Designing a minibinder against a DUF2190 family protein

The target is a DUF2190 family protein from Paracoccaceae, possibly a single domain of it.

Target sequence: MERNTEWRNGQSVAVDLAAGAKTFLGTLVVLDAGYAKAGFADPAVVCVGIAKTTVDNTDGADGDVKVVAEKGTYKLDNATVGDAITRVDIGKPCFVLDATTVAKTDGGAARAQAGIVFAVDGNSVWVTI

Starting minibinder, 85 residues: NLPEAVRKRIEKVGKVDPDLARRFIELFEQASPEIQKEVKEESEKALEKIDRQIEMFGFSEKEAAKLYHSPLAEFLIALAKEIAQ

A model of the two together, with the target as the first chain:
């Protein structure tokens, strides 16, 4: 059956910030059990994009404030040493190390996917989230 | 030989991954003095970056341990490769 399905350009979403969390404009945002936090290495979180606002929930409860996260292609820091992303990784998944950094592997099931490697620029990686 | 600050962070990682913490120290002690110096300098840089993020973003103690874990695991792999040569 035909359906009149509502649509929107779904690049940005406002998400509830976790209790005690703080986000800074331009850094990775993950959802931990449905509440937003800055990016960190955890296999159970879901990367939802880059923070478009700086928001502080240090003194609040879960969901007292929202952060806007946006999907897109962004320049992030590359991991160092043995897990750095190189040109052979273009088109493959990459993984959240911290609020600004992505890595080549999931670290043995220790990291969530950040997105797909779009391009590599030495110490930086373009990632489509 | 490791700076006190680095040793303290290794101890925090040891609460969630004791094998990594133990193997890091074991391999560090086997490494040549030149490799030890390089690892000490690079680990200090990496861990200071993580310290700043923990302070800025309000990560919990459990989340902080996971942030420290990744750079120490990378240095462990690098140490093992250098010793095998």
């Amino acid at each position: 059956m035909e359906r009149n399905t509502e649509w929107r350009n779904g690049q940005s979403v406002a998400v509830d910030l976790a209790a005690g969390a703080k986000t800074f404009l331009g850094t990775l945002v993950v959802l931990d059990a449905g509440y937003a936090k800055a990016g960190f290495a955890d296999p159970a979180v879901v990367c939802v994009g880059i923070a478009k606002t700086t928001v502080d929930n240090t003194d609040g409860a879960d969901g007292d404030v929202k952060v806007v996260a946006e999907k897109g292609t962004y320049k992030l820091d590359n991991a160092t040493v043995g897990d750095a992303i190189t040109r052979v990784d273009i088109g493959k998944p990459c993984f959240v190390l911290d609020a600004t950094t992505v890595a080549k592997t999931d670290g043995g099931a220790a990291r969530a996917q950040a997105g797909i490697v779009f391009a590599v620029d030495g110490n930086s990686v373009w990632v489509t989230i | 030989n490791l700076p006190e600050a680095v040793r303290k962070r290794i101890e925090k990682v040891g609460k969630v991954d004791p094998d990594l913490a133990r193997r890091f120290i074991e391999l560090f002690e086997q490494a040549s003095p030149e490799i030890q110096k390089e690892v000490k300098e690079e680990s200090e840089k990496a861990l200071e970056k993580i310290d700043r993020q923990i302070e800025m973003f309000g990560f919990s103690e459990k989340e902080a341990a996971k942030l420290y874990h990744s750079p120490l695991a990378e240095f462990l792999i690098a140490l093992a490769k250098e010793i095998a040569q």

The site spans strands and loops of the target. It includes nonpolar residues such as Phe24, Phe40, Val81 and Leu97, acids such as Asp77 and Asp98, and the basic Lys37, Lys104 and Arg111.

All structures and outcomes here are computed rather than measured, with each change judged from a predicted interface. Mutations are always in the binder, and each mutant is compared with the baseline, the best design so far.

1. Problem: The starting design has no reliable placement on the target, so its contacts are unknown. What does Ile35Met/Ala73Ile/Glu74Gln/Ala80Glu, in helices 3 and 4, do? Solution: Predicted affinity increases greatly, and this mutant becomes the baseline. Ile73 rests against target Gly107 and Gln74 against target Asp83, while Met35 and Glu80 make no consistent contact. Removing a negative charge beside that aspartate may help, but no mutation is tested alone.

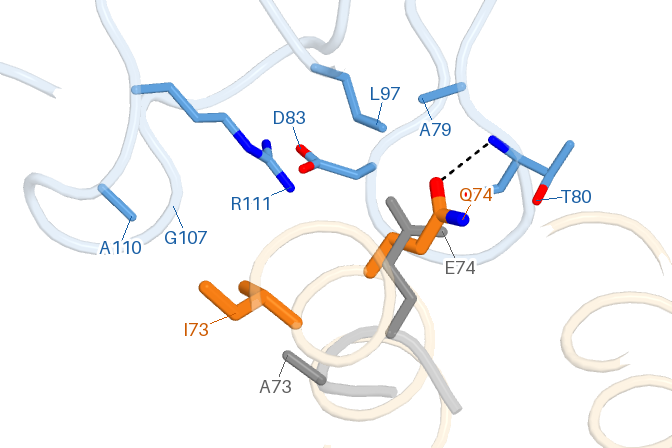
Glu74Gln and Ala73Ile near target Asp83, Gly107 and Arg111, with old side chains gray, new ones orange and target residues blue. Each close-up shows one of several predicted models, with close polar atoms joined by dashes; the text counts only contacts that most of the models share.

2. Problem: In helix 3, Lys49 forms a salt bridge with target Asp77, and Phe57 lies against target Thr23, Phe24, Thr27, Ala38 and Ala99. In helix 4, Leu67 touches target Phe40 and Asp98, and Gln74 target Asp83. How does Lys49Asn/Phe57Leu/Leu67Val/Gln74Ser fare? Solution: It is computed to be strongly unfavorable and is dropped. The binder has no dependable placement, perhaps because it gives up a charge pair and shortens several contacting side chains at once.

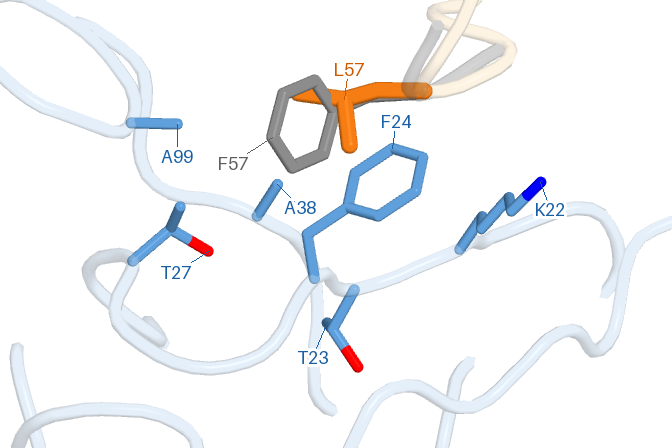
Phe57Leu with target Phe24, Thr27, Ala38 and Ala99.

3. Problem: Glu38 and Glu42 in helix 3 graze target Val81, while Phe57 and Leu67 meet target Phe24 and Phe40, respectively. What follows from Glu38Val/Glu42Asp/Phe57Ala/Leu67Phe? Solution: Predicted affinity decreases sharply, so the baseline stands. No clear binding arrangement emerges. Losing the ring at position 57 is a plausible cause, though the other mutations may contribute.

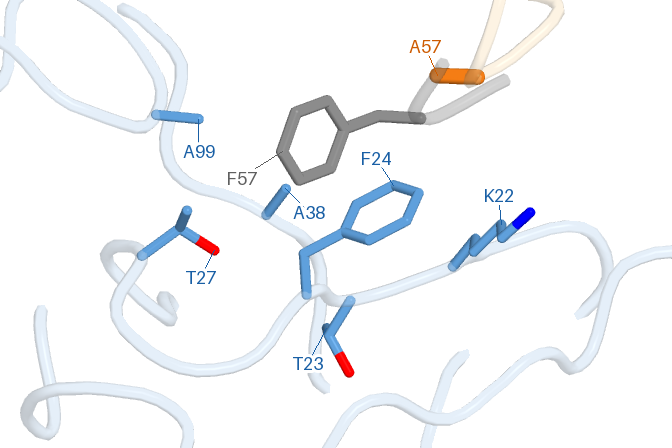
Phe57Ala overlaid on the baseline pose, near target Phe24, Ala38 and Ala99.

4. Problem: Ala5 in helix 1 makes no lasting contact with the target. Does Ala5Ser matter? Solution: There is a large increase in predicted affinity, and Ser5 is carried forward. The serine also stays off the target, and binder Phe57 loses its contact with target Thr23. The contacts do not explain the gain.

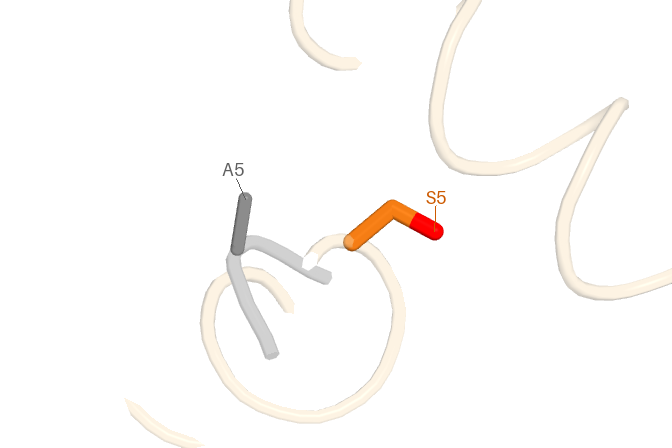
Ala5Ser, with no target residue near enough to draw.

5. Problem: Phe57 sits among target Phe24, Thr27, Ala38 and Ala99. What happens with Phe57Gly alone? Solution: The mutation is computed to be highly unfavorable and is not kept. The binder shifts, leaving Gly57 just brushing target Gly20 and Ala21. Binder Gln53 loses target Asp98 and Ala99, although binder Glu38 and Glu42 settle against target Val81. A large nonpolar side chain at 57 appears to hold this end of helix 3 in place.

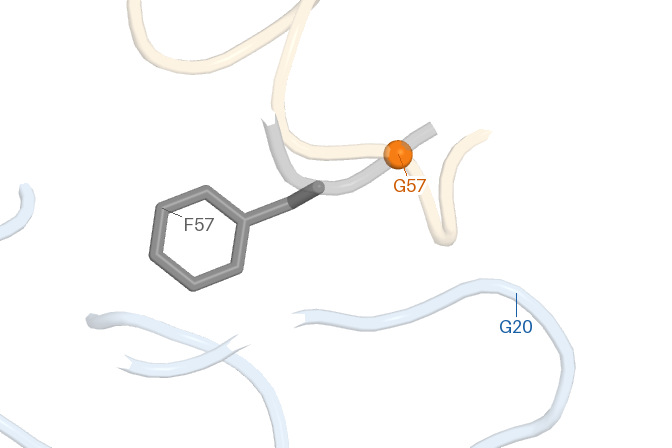
Phe57Gly near target Gly20, with the old binder overlaid on the new pose.

6. Problem: Pro71 in helix 4 leans on target Leu97. What is the effect of Pro71Ser? Solution: Predicted affinity increases, giving a new baseline. Ser71 only skims that leucine, but binder Glu42, Lys49 and Ile50 gain contacts with target Val81, Thr100 and Asp98, respectively. Some others disappear, including a hydrogen bond from binder Gln74 to target Arg111. Replacing the rigid proline may relax helix 4 and let helix 3 seat better.

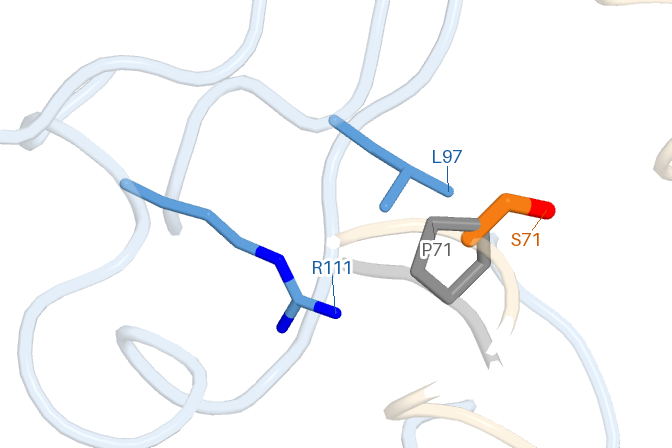
Pro71Ser beside target Leu97 and Arg111.

7. Problem: Lys40 in helix 3 has no regular partner on the target. What does Lys40Arg change? Solution: Predicted affinity is essentially unchanged, and the baseline keeps lysine. Arginine finds no partner either, so exchanging one positive side chain for another seems to matter little here.

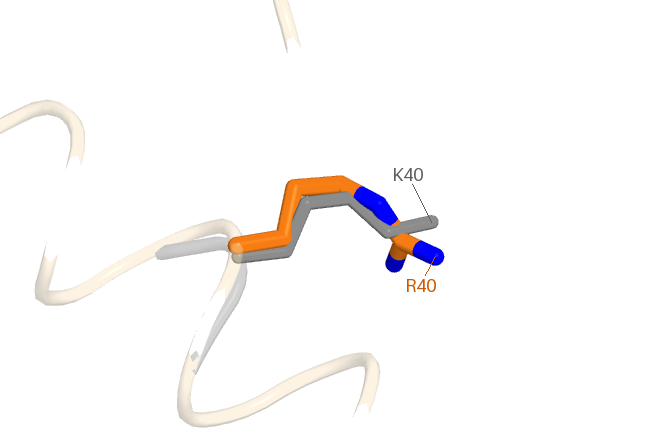
Lys40Arg, with no target residue close enough to show.

8. Problem: In helix 4, Ala65 is off the interface, Ile77 touches target Gly82, and Ala78 touches target Val81. How does Ala65Val/Ile77Leu/Ala78Gly compare? Solution: It is computed to be unfavorable and is set aside. Val65 stays off the target, Leu77 keeps the glycine contact, and Gly78 only grazes target Val81 and Gly82. Binder Phe57 gains a backbone hydrogen bond to target Lys22, but binder Ile50 and Gln74 lose target Asp98 and Leu97, respectively. Valine and glycine both suit helices less well than alanine, which may contribute.

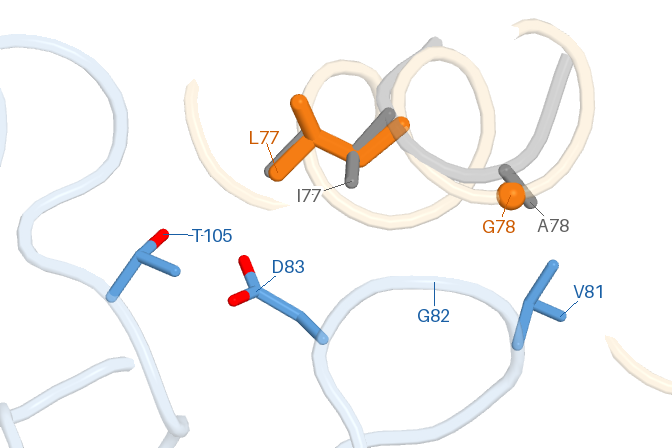
Ile77Leu and Ala78Gly by target Val81, Gly82 and Asp83.

9. Problem: Leu76 in helix 4 makes no persistent target contact. Does Leu76Tyr make a difference? Solution: Predicted affinity stays about level, and the mutation is not adopted. Binder Gln74 picks up target Ala79, but the tyrosine itself does not engage the target, probably explaining the small effect.

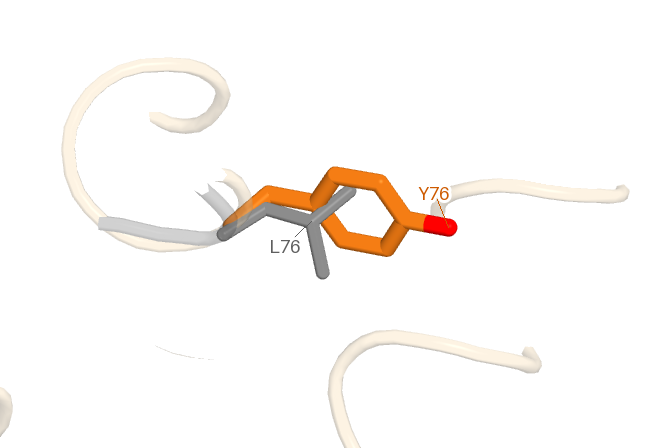
Leu76Tyr, with no target residue within drawing range.

10. Problem: Gln53 in helix 3 hydrogen-bonds to target Asp98, Thr100 and the backbone of Ala99. What does Gln53Ile do? Solution: Predicted affinity decreases steeply, and glutamine stays. The mutant has no convincing position on the target. Isoleucine's side chain cannot form hydrogen bonds, so it likely leaves these polar groups without a partner.

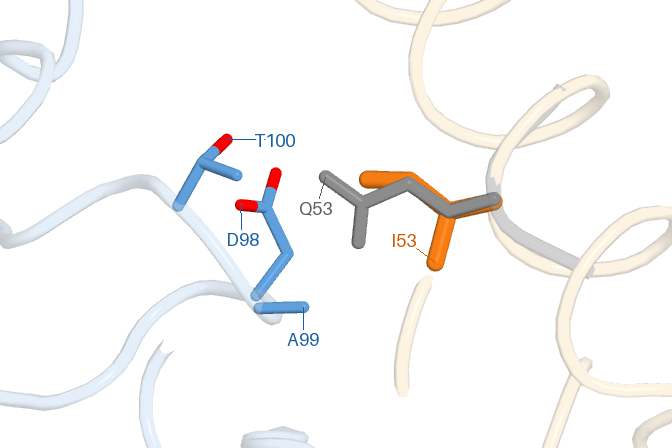
Gln53Ile overlaid on the baseline pose, with target Asp98, Ala99 and Thr100.

11. Problem: Gln74 hydrogen-bonds to the target backbone at Thr80 and, through its own backbone, at Gly82. It also touches target Asp83 and Leu97. How does Gln74Val fare? Solution: It is computed to be roughly neutral, and the baseline is retained. Val74 fits against target Thr80, Asp83 and Leu97, suggesting that close packing can stand in for the hydrogen bonds here.

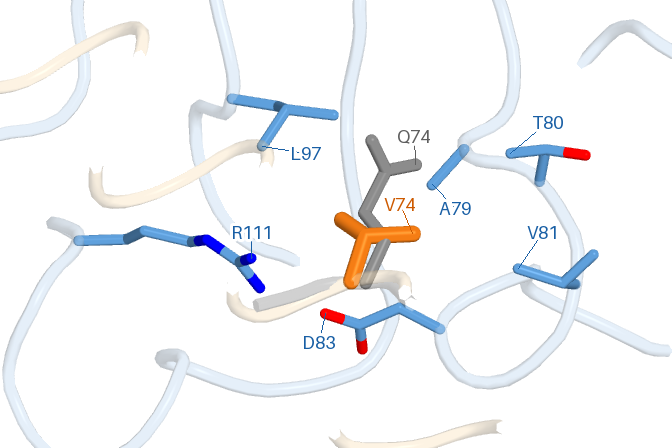
Gln74Val among target Thr80, Asp83 and Leu97.

12. Problem: In helix 4, Glu63 and Lys66 form salt bridges with target Lys37 and Asp42, respectively, and Gln74 engages the target loop around Thr80. What comes of Glu63Met/Lys66Glu/Gln74Arg? Solution: A large decrease in predicted affinity rules it out. No trustworthy complex is modelled. Repulsion may be involved, since Glu66 would face target Asp42 and Arg74 would lie near target Lys104 and Arg111.

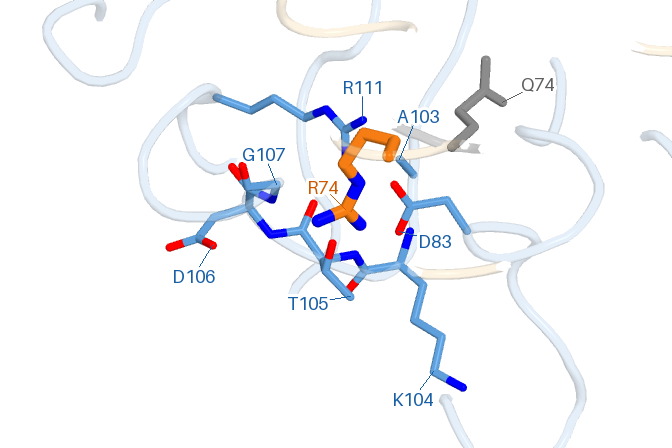
Gln74Arg overlaid on the baseline pose, near target Asp83, Lys104 and Arg111.

13. Problem: Glu38 and Ala78 touch target Val81, Phe57 covers the patch around target Phe24, and Ser70 in helix 4 hydrogen-bonds to target Arg111. What about Glu38Pro/Phe57Tyr/Ser70Lys/Ala78Lys? Solution: This mutant is computed to be very unfavorable and is discarded. Its placement is uncertain. A proline within a helix, a hydroxyl in a largely nonpolar patch and a lysine beside an arginine are all possible causes.

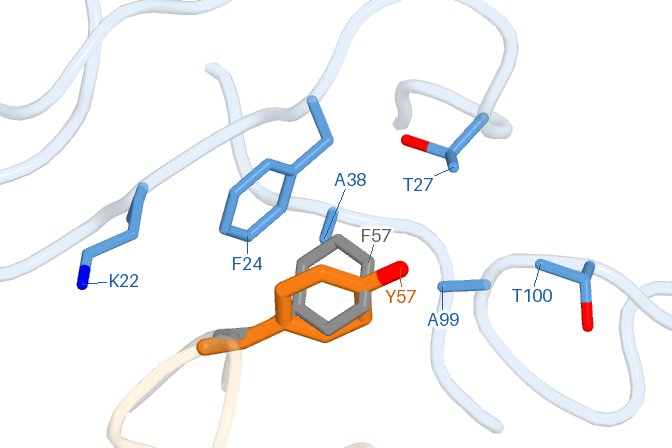
Phe57Tyr overlaid on the baseline pose, with target Phe24, Thr27 and Ala38.

14. Problem: Leu20 and Leu27 in helix 2 lie off the interface, while Ala78 rests on target Val81. What does Leu20Phe/Leu27Ala/Ala78Gly bring? Solution: It is computed to be favorable and becomes the baseline. Phe20 and Ala27 remain off the target, and Gly78 lightly meets target Val81 and Gly82. Binder Ser70 gains a hydrogen bond to the backbone of target Leu97, and binder Gln74 gains one to target Thr80 as binder Glu42 loses its own. Since Ala78Gly also occurs in mutant 8, its companions probably matter, perhaps through the binder's internal packing.

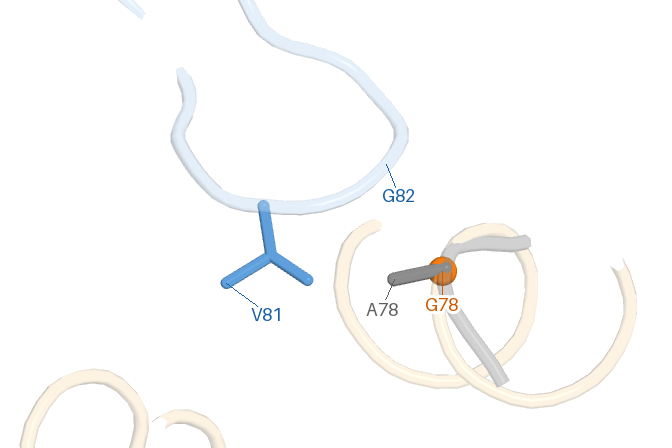
Ala78Gly beside target Val81 and Gly82.

15. Problem: Phe59, in a binder loop, touches target Ala38 and Phe40, and Glu63 pairs with target Lys37. Ser70 bonds to target Leu97 and Arg111, and Lys81 sits near the similarly charged target Lys104. How does Phe59Tyr/Glu63Arg/Ser70Pro/Lys81Arg do? Solution: Predicted affinity decreases greatly, leaving the baseline in place. The binder cannot be placed reliably. Proline would remove the serine's bonding hydroxyl and strain helix 4, and Arg63 would face a positive charge; either could contribute.

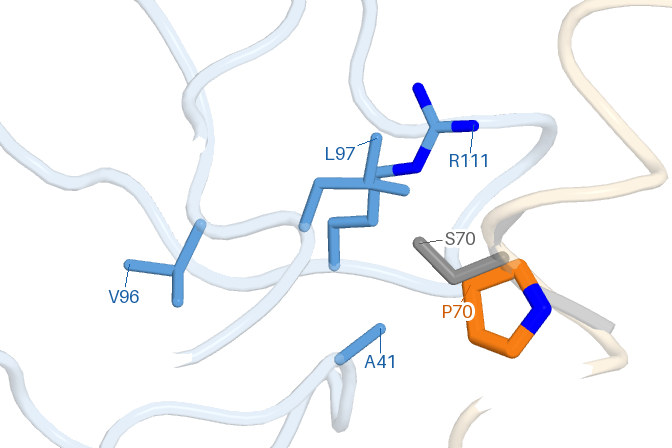
Ser70Pro with target Val96, Leu97 and Arg111.

16. Problem: Met35 brushes target Val81, Leu67 lies on target Phe40 and Asp98, and Gln74 bonds to target Thr80 and Gly82. What results from Met35Glu/Leu67Gln/Gln74Tyr? Solution: The combination is computed to be strongly unfavorable and is rejected. No well-defined complex results. Glutamine may be too polar for the leucine's site, or tyrosine too bulky for the target loop.

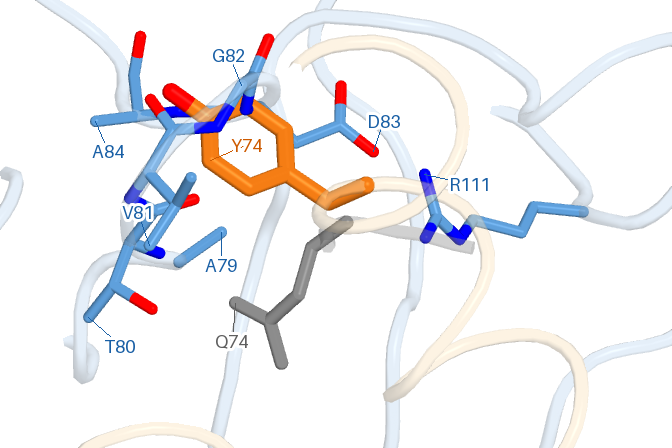
Gln74Tyr overlaid on the baseline pose, by target Thr80, Gly82 and Asp83.

17. Problem: Phe57 occupies the patch around target Phe24, and Phe75 in helix 4 touches target Val81. Glu63 contacts target Lys37 and Phe40 but is also near target Asp32. What does Phe57Met/Glu63Asn/Phe75Leu do? Solution: Predicted affinity hardly moves, and the baseline is unchanged. Met57 still covers target Phe24, Ala38 and Ala99 and adds a backbone hydrogen bond to target Lys22. Asn63 keeps target Phe40, and Leu75 keeps target Val81. Aromatic rings seem dispensable in this combination, and losing the salt bridge may be offset by less repulsion from target Asp32.

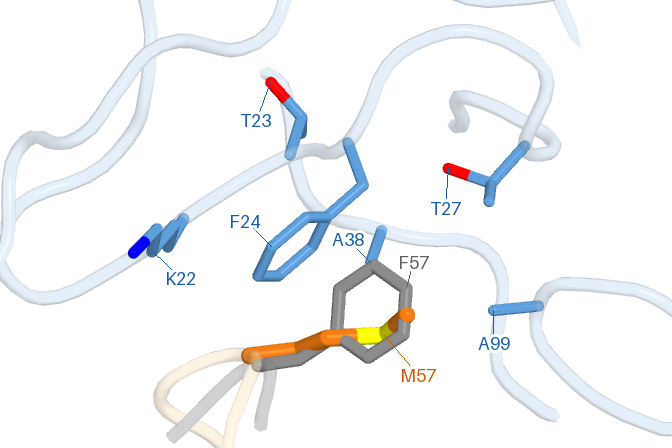
Phe57Met among target Lys22, Phe24, Ala38 and Ala99.

18. Problem: Ile50 in helix 3 sits against target Asp98. What is the effect of Ile50Trp? Solution: Predicted affinity decreases sharply, so isoleucine is retained. Trp50 makes no stable target contact, and binder Leu67 loses target Phe40. The large ring probably fits poorly and disturbs the seating of the helices.

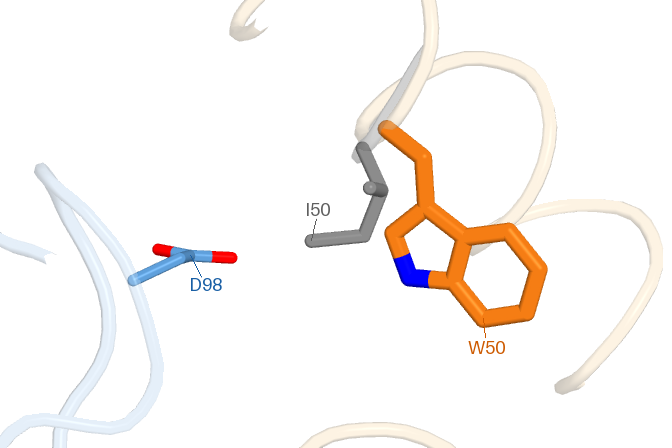
Ile50Trp near target Asp98.

The best design overall is mutant 14, with a predicted affinity far above that of the start and a confidently modelled interface. It carries Ala5Ser/Leu20Phe/Leu27Ala/Ile35Met/Pro71Ser/Ala73Ile/Glu74Gln/Ala78Gly/Ala80Glu.

Final sequence: NLPESVRKRIEKVGKVDPDFARRFIEAFEQASPEMQKEVKEESEKALEKIDRQIEMFGFSEKEAAKLYHSSLIQFLIGLEKEIAQ

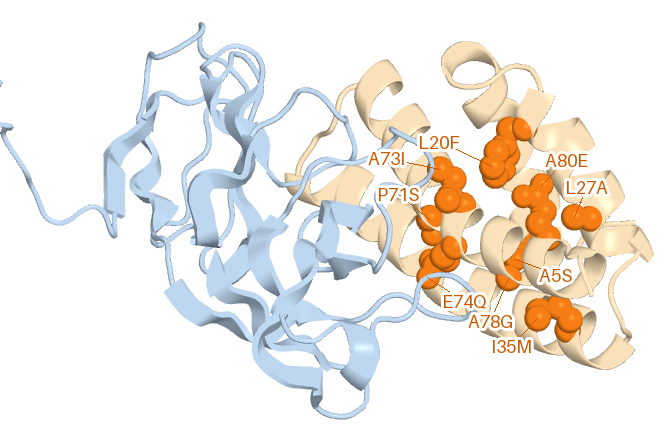
The whole final complex, with the target pale blue, the binder pale orange and side chains that differ from the start as orange spheres.

The predictions favor a binder that presents helices 3 and 4 to this target. Single mutations give the clearest guidance on helix 3: a hydrogen-bonding glutamine at 53 for target Asp98 to Thr100, a medium-sized nonpolar residue at 50, and a large nonpolar one at 57 for the patch around target Phe24. Phenylalanine serves there, as does methionine in one combination. Binder Lys49 adds a salt bridge to target Asp77, while binder Phe59 and Leu67 cover target Phe40.

On helix 4, the favored design has Ser70 bonding to target Leu97 and Arg111, serine rather than proline at 71, and nonpolar residues at 73, 75 and 77. Position 74 accepts glutamine or valine. Residues off the interface, such as binder Ser5, can also matter. The predictions argue against glycine at 57, isoleucine at 53 and tryptophan at 50. Less certainly, because the evidence comes from combined mutations, they also discourage charge reversals at 63 and 66, replacement of Leu67 or Ser70, and bulky residues at 74.